Nanobody design against a TlpA family protein disulfide reductase

The target is a TlpA family protein disulfide reductase from Sphaerotilaceae: MDGGRWSLAPARGRPVLLNFWASWCEPCRAEMPSLELLAERHAAAGLEVLAVNFRETDAAIRRFLGVMPVSLPILRDADGGAAKAFGVRMFPTTVAIGRDGRVAWSAVGEADWTGALTRPWIAALLAG

The starting nanobody, numbered sequentially along its chain: EVQLVESGGGLVQAGGSLRLSCVASGILVRDHALAWYRQPPGNERDWVATIKKNLIGSADSVKGRFTVSRDNAKNTLYLQMNSLEPEDTATYYCWDENTEIWGQGTLVTVSS

Folding the sequences together gives this model.
Amino acid sequence: MDGGRWSLAPARGRPVLLNFWASWCEPCRAEMPSLELLAERHAAAGLEVLAVNFRETDAAIRRFLGVMPVSLPILRDADGGAAKAFGVRMFPTTVAIGRDGRVAWSAVGEADWTGALTRPWIAALLAG
Amino acid sequence: EVQLVESGGGLVQAGGSLRLSCVASGILVRDHALAWYRQPPGNERDWVATIKKNLIGSADSVKGRFTVSRDNAKNTLYLQMNSLEPEDTATYYCWDENTEIWGQGTLVTVSS
């Protein structure tokens, strides 16, 4: 588990999904498996999927991961600054950042990230 | 037979607001993934926003200005467009992902 600060600079040139979540958020937990599969399917295309935890401690996150392991890199938004910067007001929220470093789209609410609905959103992100 | 009928387009000054409607028949909007697309003059059709149950996705270009919603009792999908800019000029289409049916479109023209 990566509890440190994070930056988008290392991800320049790669499409990124930021998934904003918290351990108390059931819809966030429900969509995690499909996010993990999405990340696996598109790793060769350079897609990076990051699970950004909203304002929880390292201990709380580790306790949750002991019950529900998550394979995605986990970043902490300890002060809520990243959520504020991206206009995230509800969880889960997924923010897609294109290869140019600009936000391409966002999704509010639980999704099936391997399903037909989100497929064109992912394809557009990967193309860009 | 599935039909999607858009309305509410028109000429509006920059900074103004419009609400587009898409009345559905042959489907229940509560059960389908529905989207708004737009086609600016001389350009390709661009995705604007999608709604399915509690999931809402939207293009960043309209974030904070456009809101997709639905009224299940009226079987209608809405797009509320605020702070309109000339770049929002386009024909706006309603689309049902489940049936892949398009509406015929409604023209929005935003003048400076």
């Amino acid at each position: 588990m990566d509890g440190g600060r994070w930056s988008l600079a290392p991800a320049r040139g790669r499409p990124v999904l930021l998934n904003f979540w918290a351990s108390w958020c059931e819809p966030c937990r429900a969509e995690m498996p499909s996010l993990e599969l999405l990340a696996e399917r598109h790793a060769a295309a350079g897609l990076e999927v990051l699970a950004v935890n909203f304002r929880e401690t390292d201990a709380a996150i580790r306790r949750f991961l002991g019950v529900m392991p998550v394979s995605l890199p986990i970043l902490r938004d300890a002060d809520g600054g990243a959520a504020k910067a991206f206009g995230v007001r509800m969880f889960p929220t997924t923010v897609a950042i294109g290869r140019d470093g600009r936000v391409a789209w966002s999704a509010v609410g639980e999704a099936d990230w391997t399903g037909a609905l989100t497929r064109p959103w992912i394809a557009a992100l990967l193309a860009g | 037979e599935v039909q999607l009928v858009e309305s509410g387009g028109g000429l509006v000054q920059a900074g103004g607001s419009l609400r587009l409607s898409c009345v559905a028949s042959g489907i229940l909007v509560r059960d389908h993934a529905l989207a708004w697309y737009r086609q600016p003059p001389g350009n390709e059709r661009d995705w604007v926003a999608t709604i399915k149950k509690n999931l809402i996705g939207s293009a960043d270009s309209v974030k904070g200005r456009f809101t997709v919603s639905r009224d299940n009792a009226k079987n209608t999908l809405y797009l509320q467009m605020n702070s309109l800019e000339p770049e929002d000029t386009a024909t706006y289409y309603c689309w049902d992902e489940n049936t892949e049916i398009w509406g015929q479109g409604t023209l929005v023209t935003v003048s400076s």

Nothing here is measured in a laboratory; every structure and every effect of a mutation is a computer prediction.

1. What happens when G57A adds a methyl group in the nanobody's CDR2? Prediction: the modelled interaction gets stronger. Glycine only grazes the target's S106, A107 and W121, whereas alanine rests against A107, on a strand, and W121, on a helix. The nanobody's L55 loses its own contact with W121, but the methyl probably more than compensates by filling a small nonpolar gap. This candidate becomes the current lead.

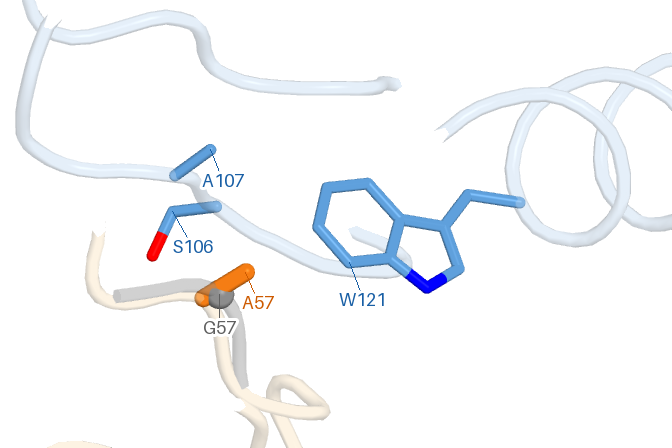
G57A beside the target's S106, A107 and W121, with the old side chain gray, the new one orange and target residues blue. Each close-up shows one of several predicted models, with close polar atoms joined by dashes; a bond that most other predictions lack is treated as absent in the text.

2. How does the current lead respond to T50R, also in CDR2? Prediction: the candidate ranks far lower. Threonine lies against the target's W121, but with arginine the calculation cannot place the nanobody reliably, so there are no new contacts to read. A long, charged side chain plausibly fits poorly where a compact one meets an aromatic ring. T50 stays.

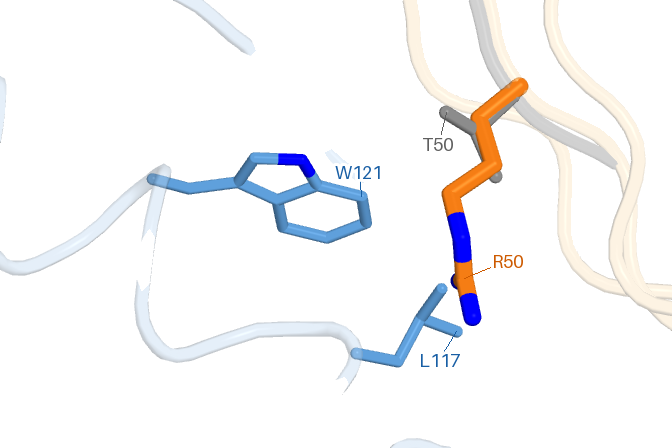
T50R laid onto the earlier design's pose, with the target's L117 and W121.

3. What does E97H do in CDR3? Prediction: binding is expected to be much stronger. Glutamate touches the target's L117, and histidine keeps that contact while also reaching A116. Both are nonpolar helix residues with nothing to offer a negative charge, so a mostly neutral ring is probably the better neighbor. The current lead now carries G57A+E97H.

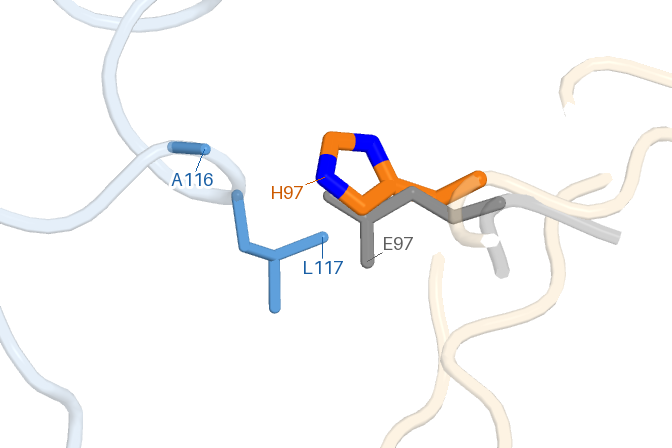
E97H with the target's A116 and L117.

4. Does N54S, a smaller polar residue in CDR2, make a difference? Prediction: the ranking is essentially unchanged. Asparagine and serine alike only brush the target's V108 and G109, which suggests that neither side chain contributes much. The mutation is not carried forward.

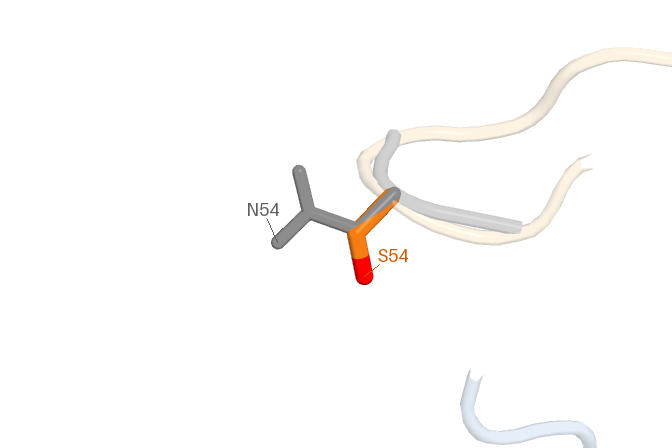
N54S, with no target residue close enough to be drawn.

5. What follows when T50S removes a methyl group from CDR2? Prediction: the modelled interaction gets weaker. Threonine sits firmly against the target's W121, while serine hardly reaches it. The nanobody's L55 regains contact with W121, yet the candidate still falls behind. Threonine's methyl seems to supply useful nonpolar packing, and the current lead keeps it.

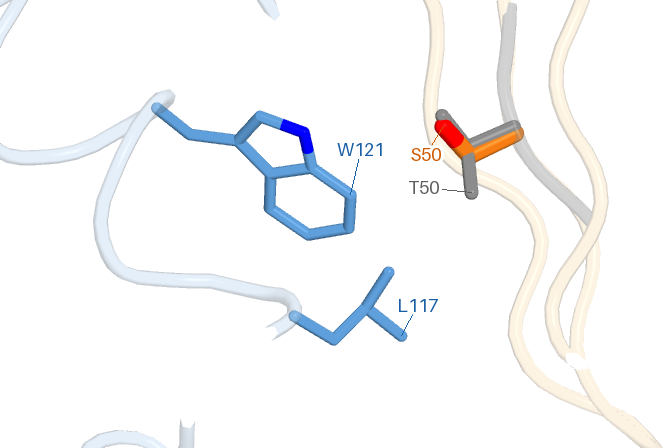
T50S with the target's L117 and W121.

6. What is the effect of A57P, which puts a rigid ring into CDR2? Prediction: it is strongly disfavored by the calculation. Alanine nestles against the target's A107 and W121; the proline candidate has no dependable docked arrangement. The neighboring nanobody residues I56 and S58 form backbone hydrogen bonds with the target's V108 and S106, as paired strands do. Proline may distort that pairing or crowd the small space alanine fills. A57 stays.

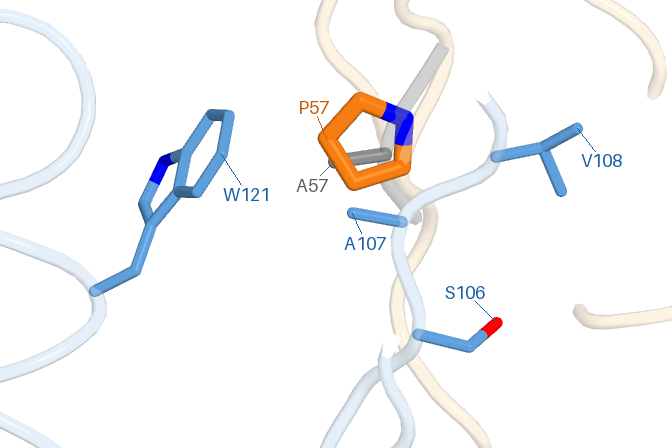
A57P laid onto the earlier design's pose, with the target's S106, A107, V108 and W121.

7. How does A57L, a larger nonpolar side chain at the same position, fare? Prediction: it ranks far below the current lead. Leucine keeps alanine's contact with the target's A107 but trades W121 for W105. Elsewhere, the nanobody's A33 loses the target's L117, its T50 loses W121, and its H97 loses A116. All of those partners are helical, so the extra bulk appears to push the nanobody off that part of the surface. Alanine, seemingly just the size of the gap, is retained.

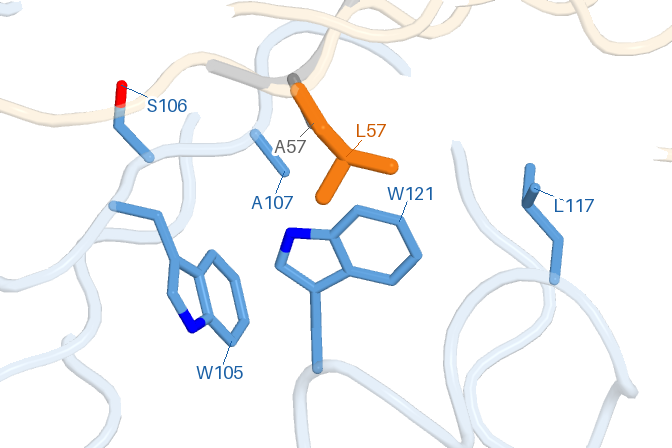
A57L with the target's W105, S106, A107, L117 and W121.

8. What does L55K bring to CDR2? Prediction: the mutation is expected to hurt badly. Leucine lies against A111 in a target loop, and with lysine no trustworthy complex emerges. The adjacent target residue, E110, might look like a partner for a positive charge, but nothing here supports that pairing. Giving up leucine's branched, nonpolar shape is a likely cost, and L55 stays.

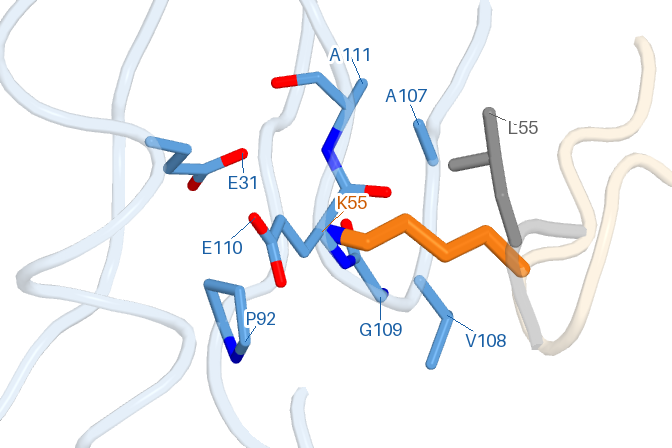
L55K laid onto the earlier design's pose, with the target's E31, P92 and A107 through A111.

9. What happens with S58P in CDR2? Prediction: the modelled interaction gets far weaker. Serine's backbone hydrogen-bonds to the backbone of the target's S106, while the proline candidate settles into no convincing position. Proline has no amide hydrogen to donate and restricts the chain's shape, either of which could disrupt strand pairing. The current lead keeps S58.

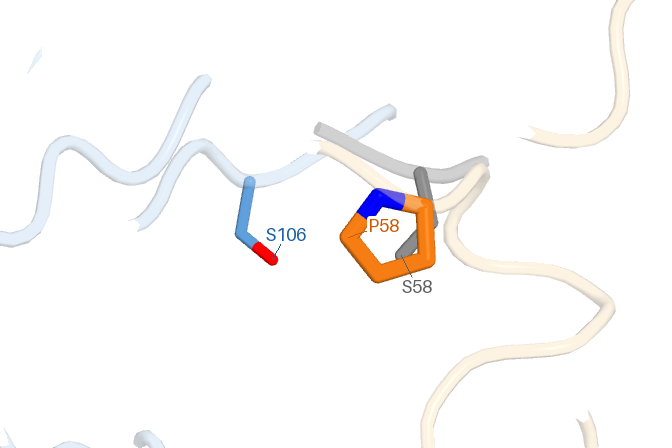
S58P laid onto the earlier design's pose, with the target's S106.

10. How does an aromatic ring, introduced by L55Y, compare in CDR2? Prediction: the calculation heavily disfavors it. In place of leucine's contact with the target's A111, there is only an uncertain placement of the whole nanobody. Tyrosine offers plenty of nonpolar surface, but it is longer, flatter and tipped with a hydroxyl, so shape probably matters here as well as chemistry. The mutation is dropped.

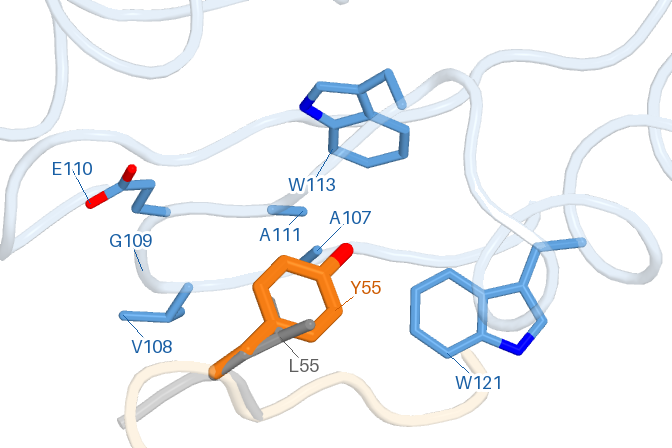
L55Y laid onto the earlier design's pose, with the target's A107 through A111, W113 and W121.

11. What comes of T50A, which leaves this CDR2 side chain as a single methyl? Prediction: binding is expected to be much weaker. Threonine meets the target's W121, but the alanine candidate cannot be positioned with confidence. With serine, alanine and arginine all ranking lower, the site seems to need threonine's compact, branched shape. Alanine's larger loss relative to serine hints that the hydroxyl matters too, although the contacts do not show how. T50 remains.

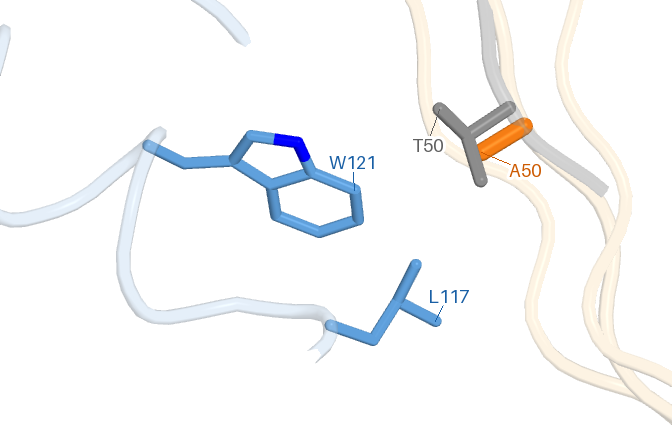
T50A with the target's L117 and W121.

12. What does L55N, a polar residue of roughly leucine's shape, do in CDR2? Prediction: this candidate ranks much lower. Leucine leans on the target's A111, whereas asparagine leaves the modelled complex too uncertain to interpret. A similar outline is apparently insufficient, perhaps because an amide gives up favorable contact with water when it sits against a nonpolar surface. The current lead is unchanged.

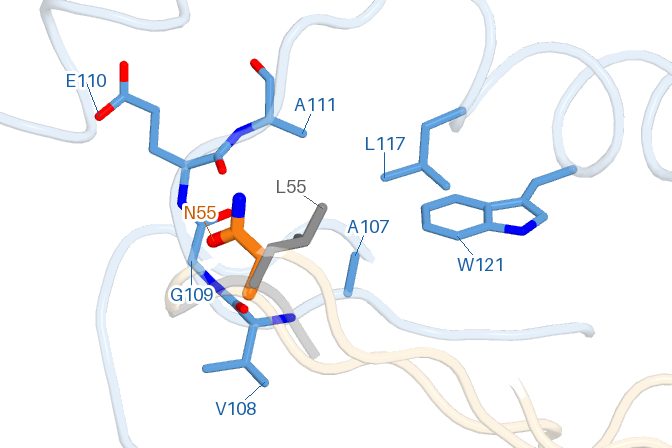
L55N with the target's A107 through A111, L117 and W121.

13. What is the result of I56S, a small polar replacement in CDR2? Prediction: it is expected to hurt. Both isoleucine and serine make the backbone hydrogen bond to the target's V108, so the contacts do not explain the loss. One possibility is that isoleucine, which branches close to the backbone and favors extended strands, holds this segment in a shape ready to pair. I56 is kept.

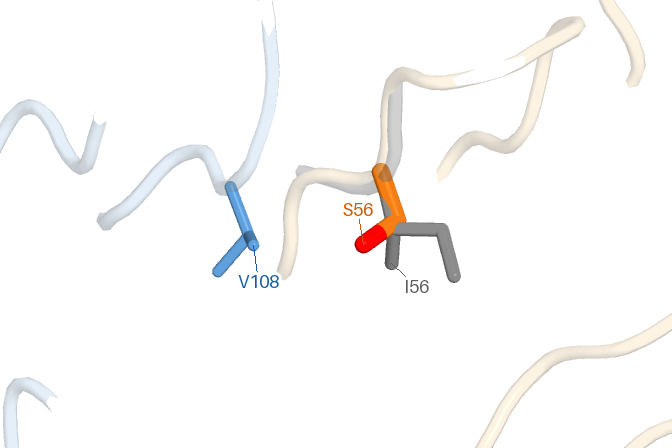
I56S with the target's V108.

14. What does A59V, a branched replacement in CDR2, change? Prediction: the candidate ranks higher. Alanine and valine both only skim the target's A104 and W105, leaving no new contact to account for the gain. Valine's preference for strands may steady the stretch between the nanobody's S58 and D60, which hydrogen-bond through their backbones to the target's S106 and A104. The current lead becomes G57A+E97H+A59V.

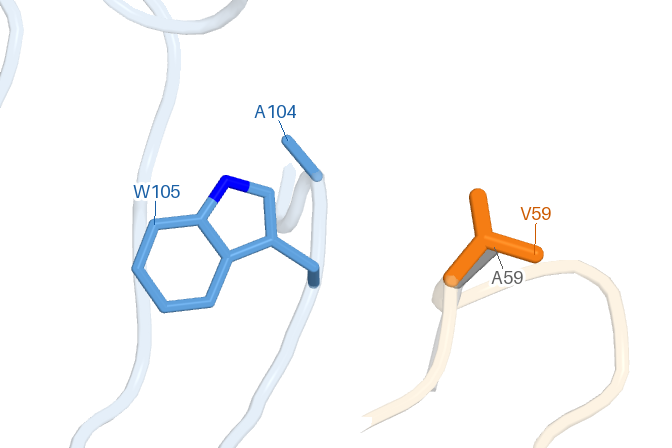
A59V with the target's A104 and W105.

15. How does L55V, a shorter nonpolar residue in CDR2, perform? Prediction: the modelled interaction gets much weaker. In the current lead, leucine touches the target's G109 and A111; valine reaches only G109. A new backbone hydrogen bond between the nanobody's N54 and the target's E110 does not make up the difference. Taken with lysine, tyrosine and asparagine, this suggests a need for leucine's length, shape and nonpolar character together. L55 stays.

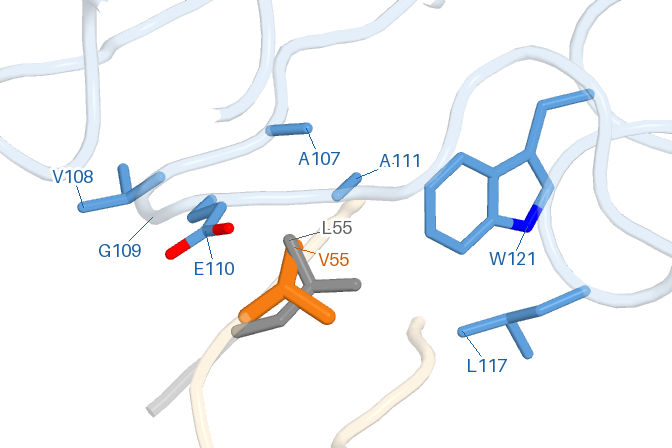
L55V with the target's A107 through A111, L117 and W121.

16. What does N54S do now that A59V is present in CDR2? Prediction: it ranks about level with the current lead. As before, either residue has only glancing contact with the target's V108 and G109. The position seems indifferent to this exchange of small polar side chains, and N54 is retained.

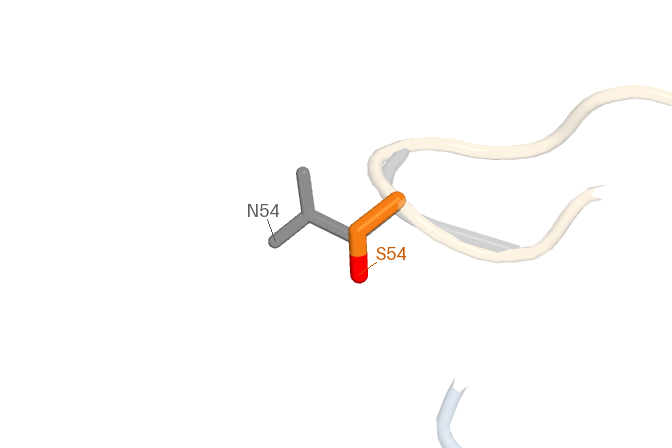
N54S, with no target residue near enough to appear.

17. What happens when I56W places a large aromatic residue in CDR2? Prediction: the mutation is disfavored by the calculation. Tryptophan preserves isoleucine's backbone hydrogen bond to the target's V108 and adds packing against that residue, so the contacts alone do not account for the decline. Like serine, it lacks isoleucine's branch next to the backbone, which fits the idea that strand shape matters more here than added surface. I56 stays.

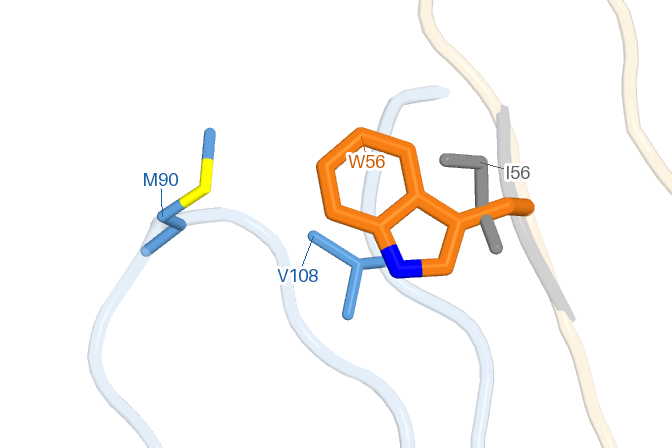
I56W with the target's M90 and V108.

The best design overall carries G57A+A59V+E97H. It ranks far above the starting nanobody, and its interface is predicted with confidence: EVQLVESGGGLVQAGGSLRLSCVASGILVRDHALAWYRQPPGNERDWVATIKKNLIASVDSVKGRFTVSRDNAKNTLYLQMNSLEPEDTATYYCWDHNTEIWGQGTLVTVSS

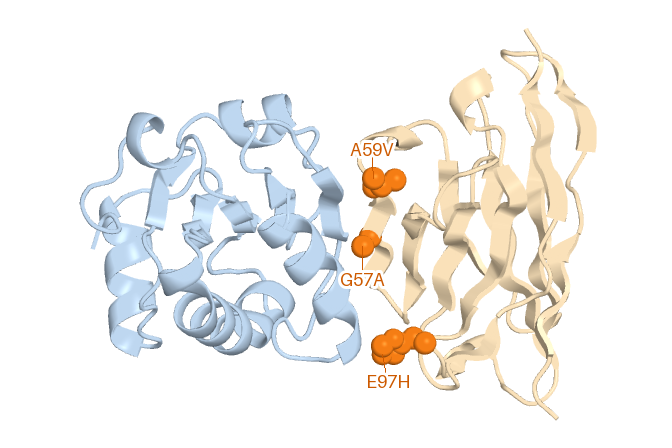
The whole final complex, with the target pale blue, the nanobody pale orange and the side chains that differ from the start shown as orange spheres.

What does this target want from a binder? The predictions favor a segment that pairs with the target's strand from A104 to V108. The nanobody's I56, S58 and D60 supply backbone hydrogen bonds to V108, S106 and A104, respectively. Strand-friendly, branched residues do best among those tried, with isoleucine at 56 and valine at 59, while proline is strongly disfavored at 57 and 58.

Beside that strand, the predictions favor closely fitted side chains on a largely nonpolar surface. On the nanobody, that means alanine at 57 against the target's A107 and W121, threonine at 50 against L117 and W121, leucine at 55 against G109 and A111, and histidine rather than glutamate at 97 against A116 and L117. Further modelled contacts, whose importance is untested, join the nanobody's A33 and K52 to the target's L117, its W47 to W105 and W121, its D60 to V103 and A104, and its K63 to the backbone of F86. Nanobody position 54 accepts asparagine or serine about equally. The calculations argue against extra bulk at 57, against shrinking T50 or replacing it with arginine, and against a charged, polar, aromatic or shorter substitute for L55.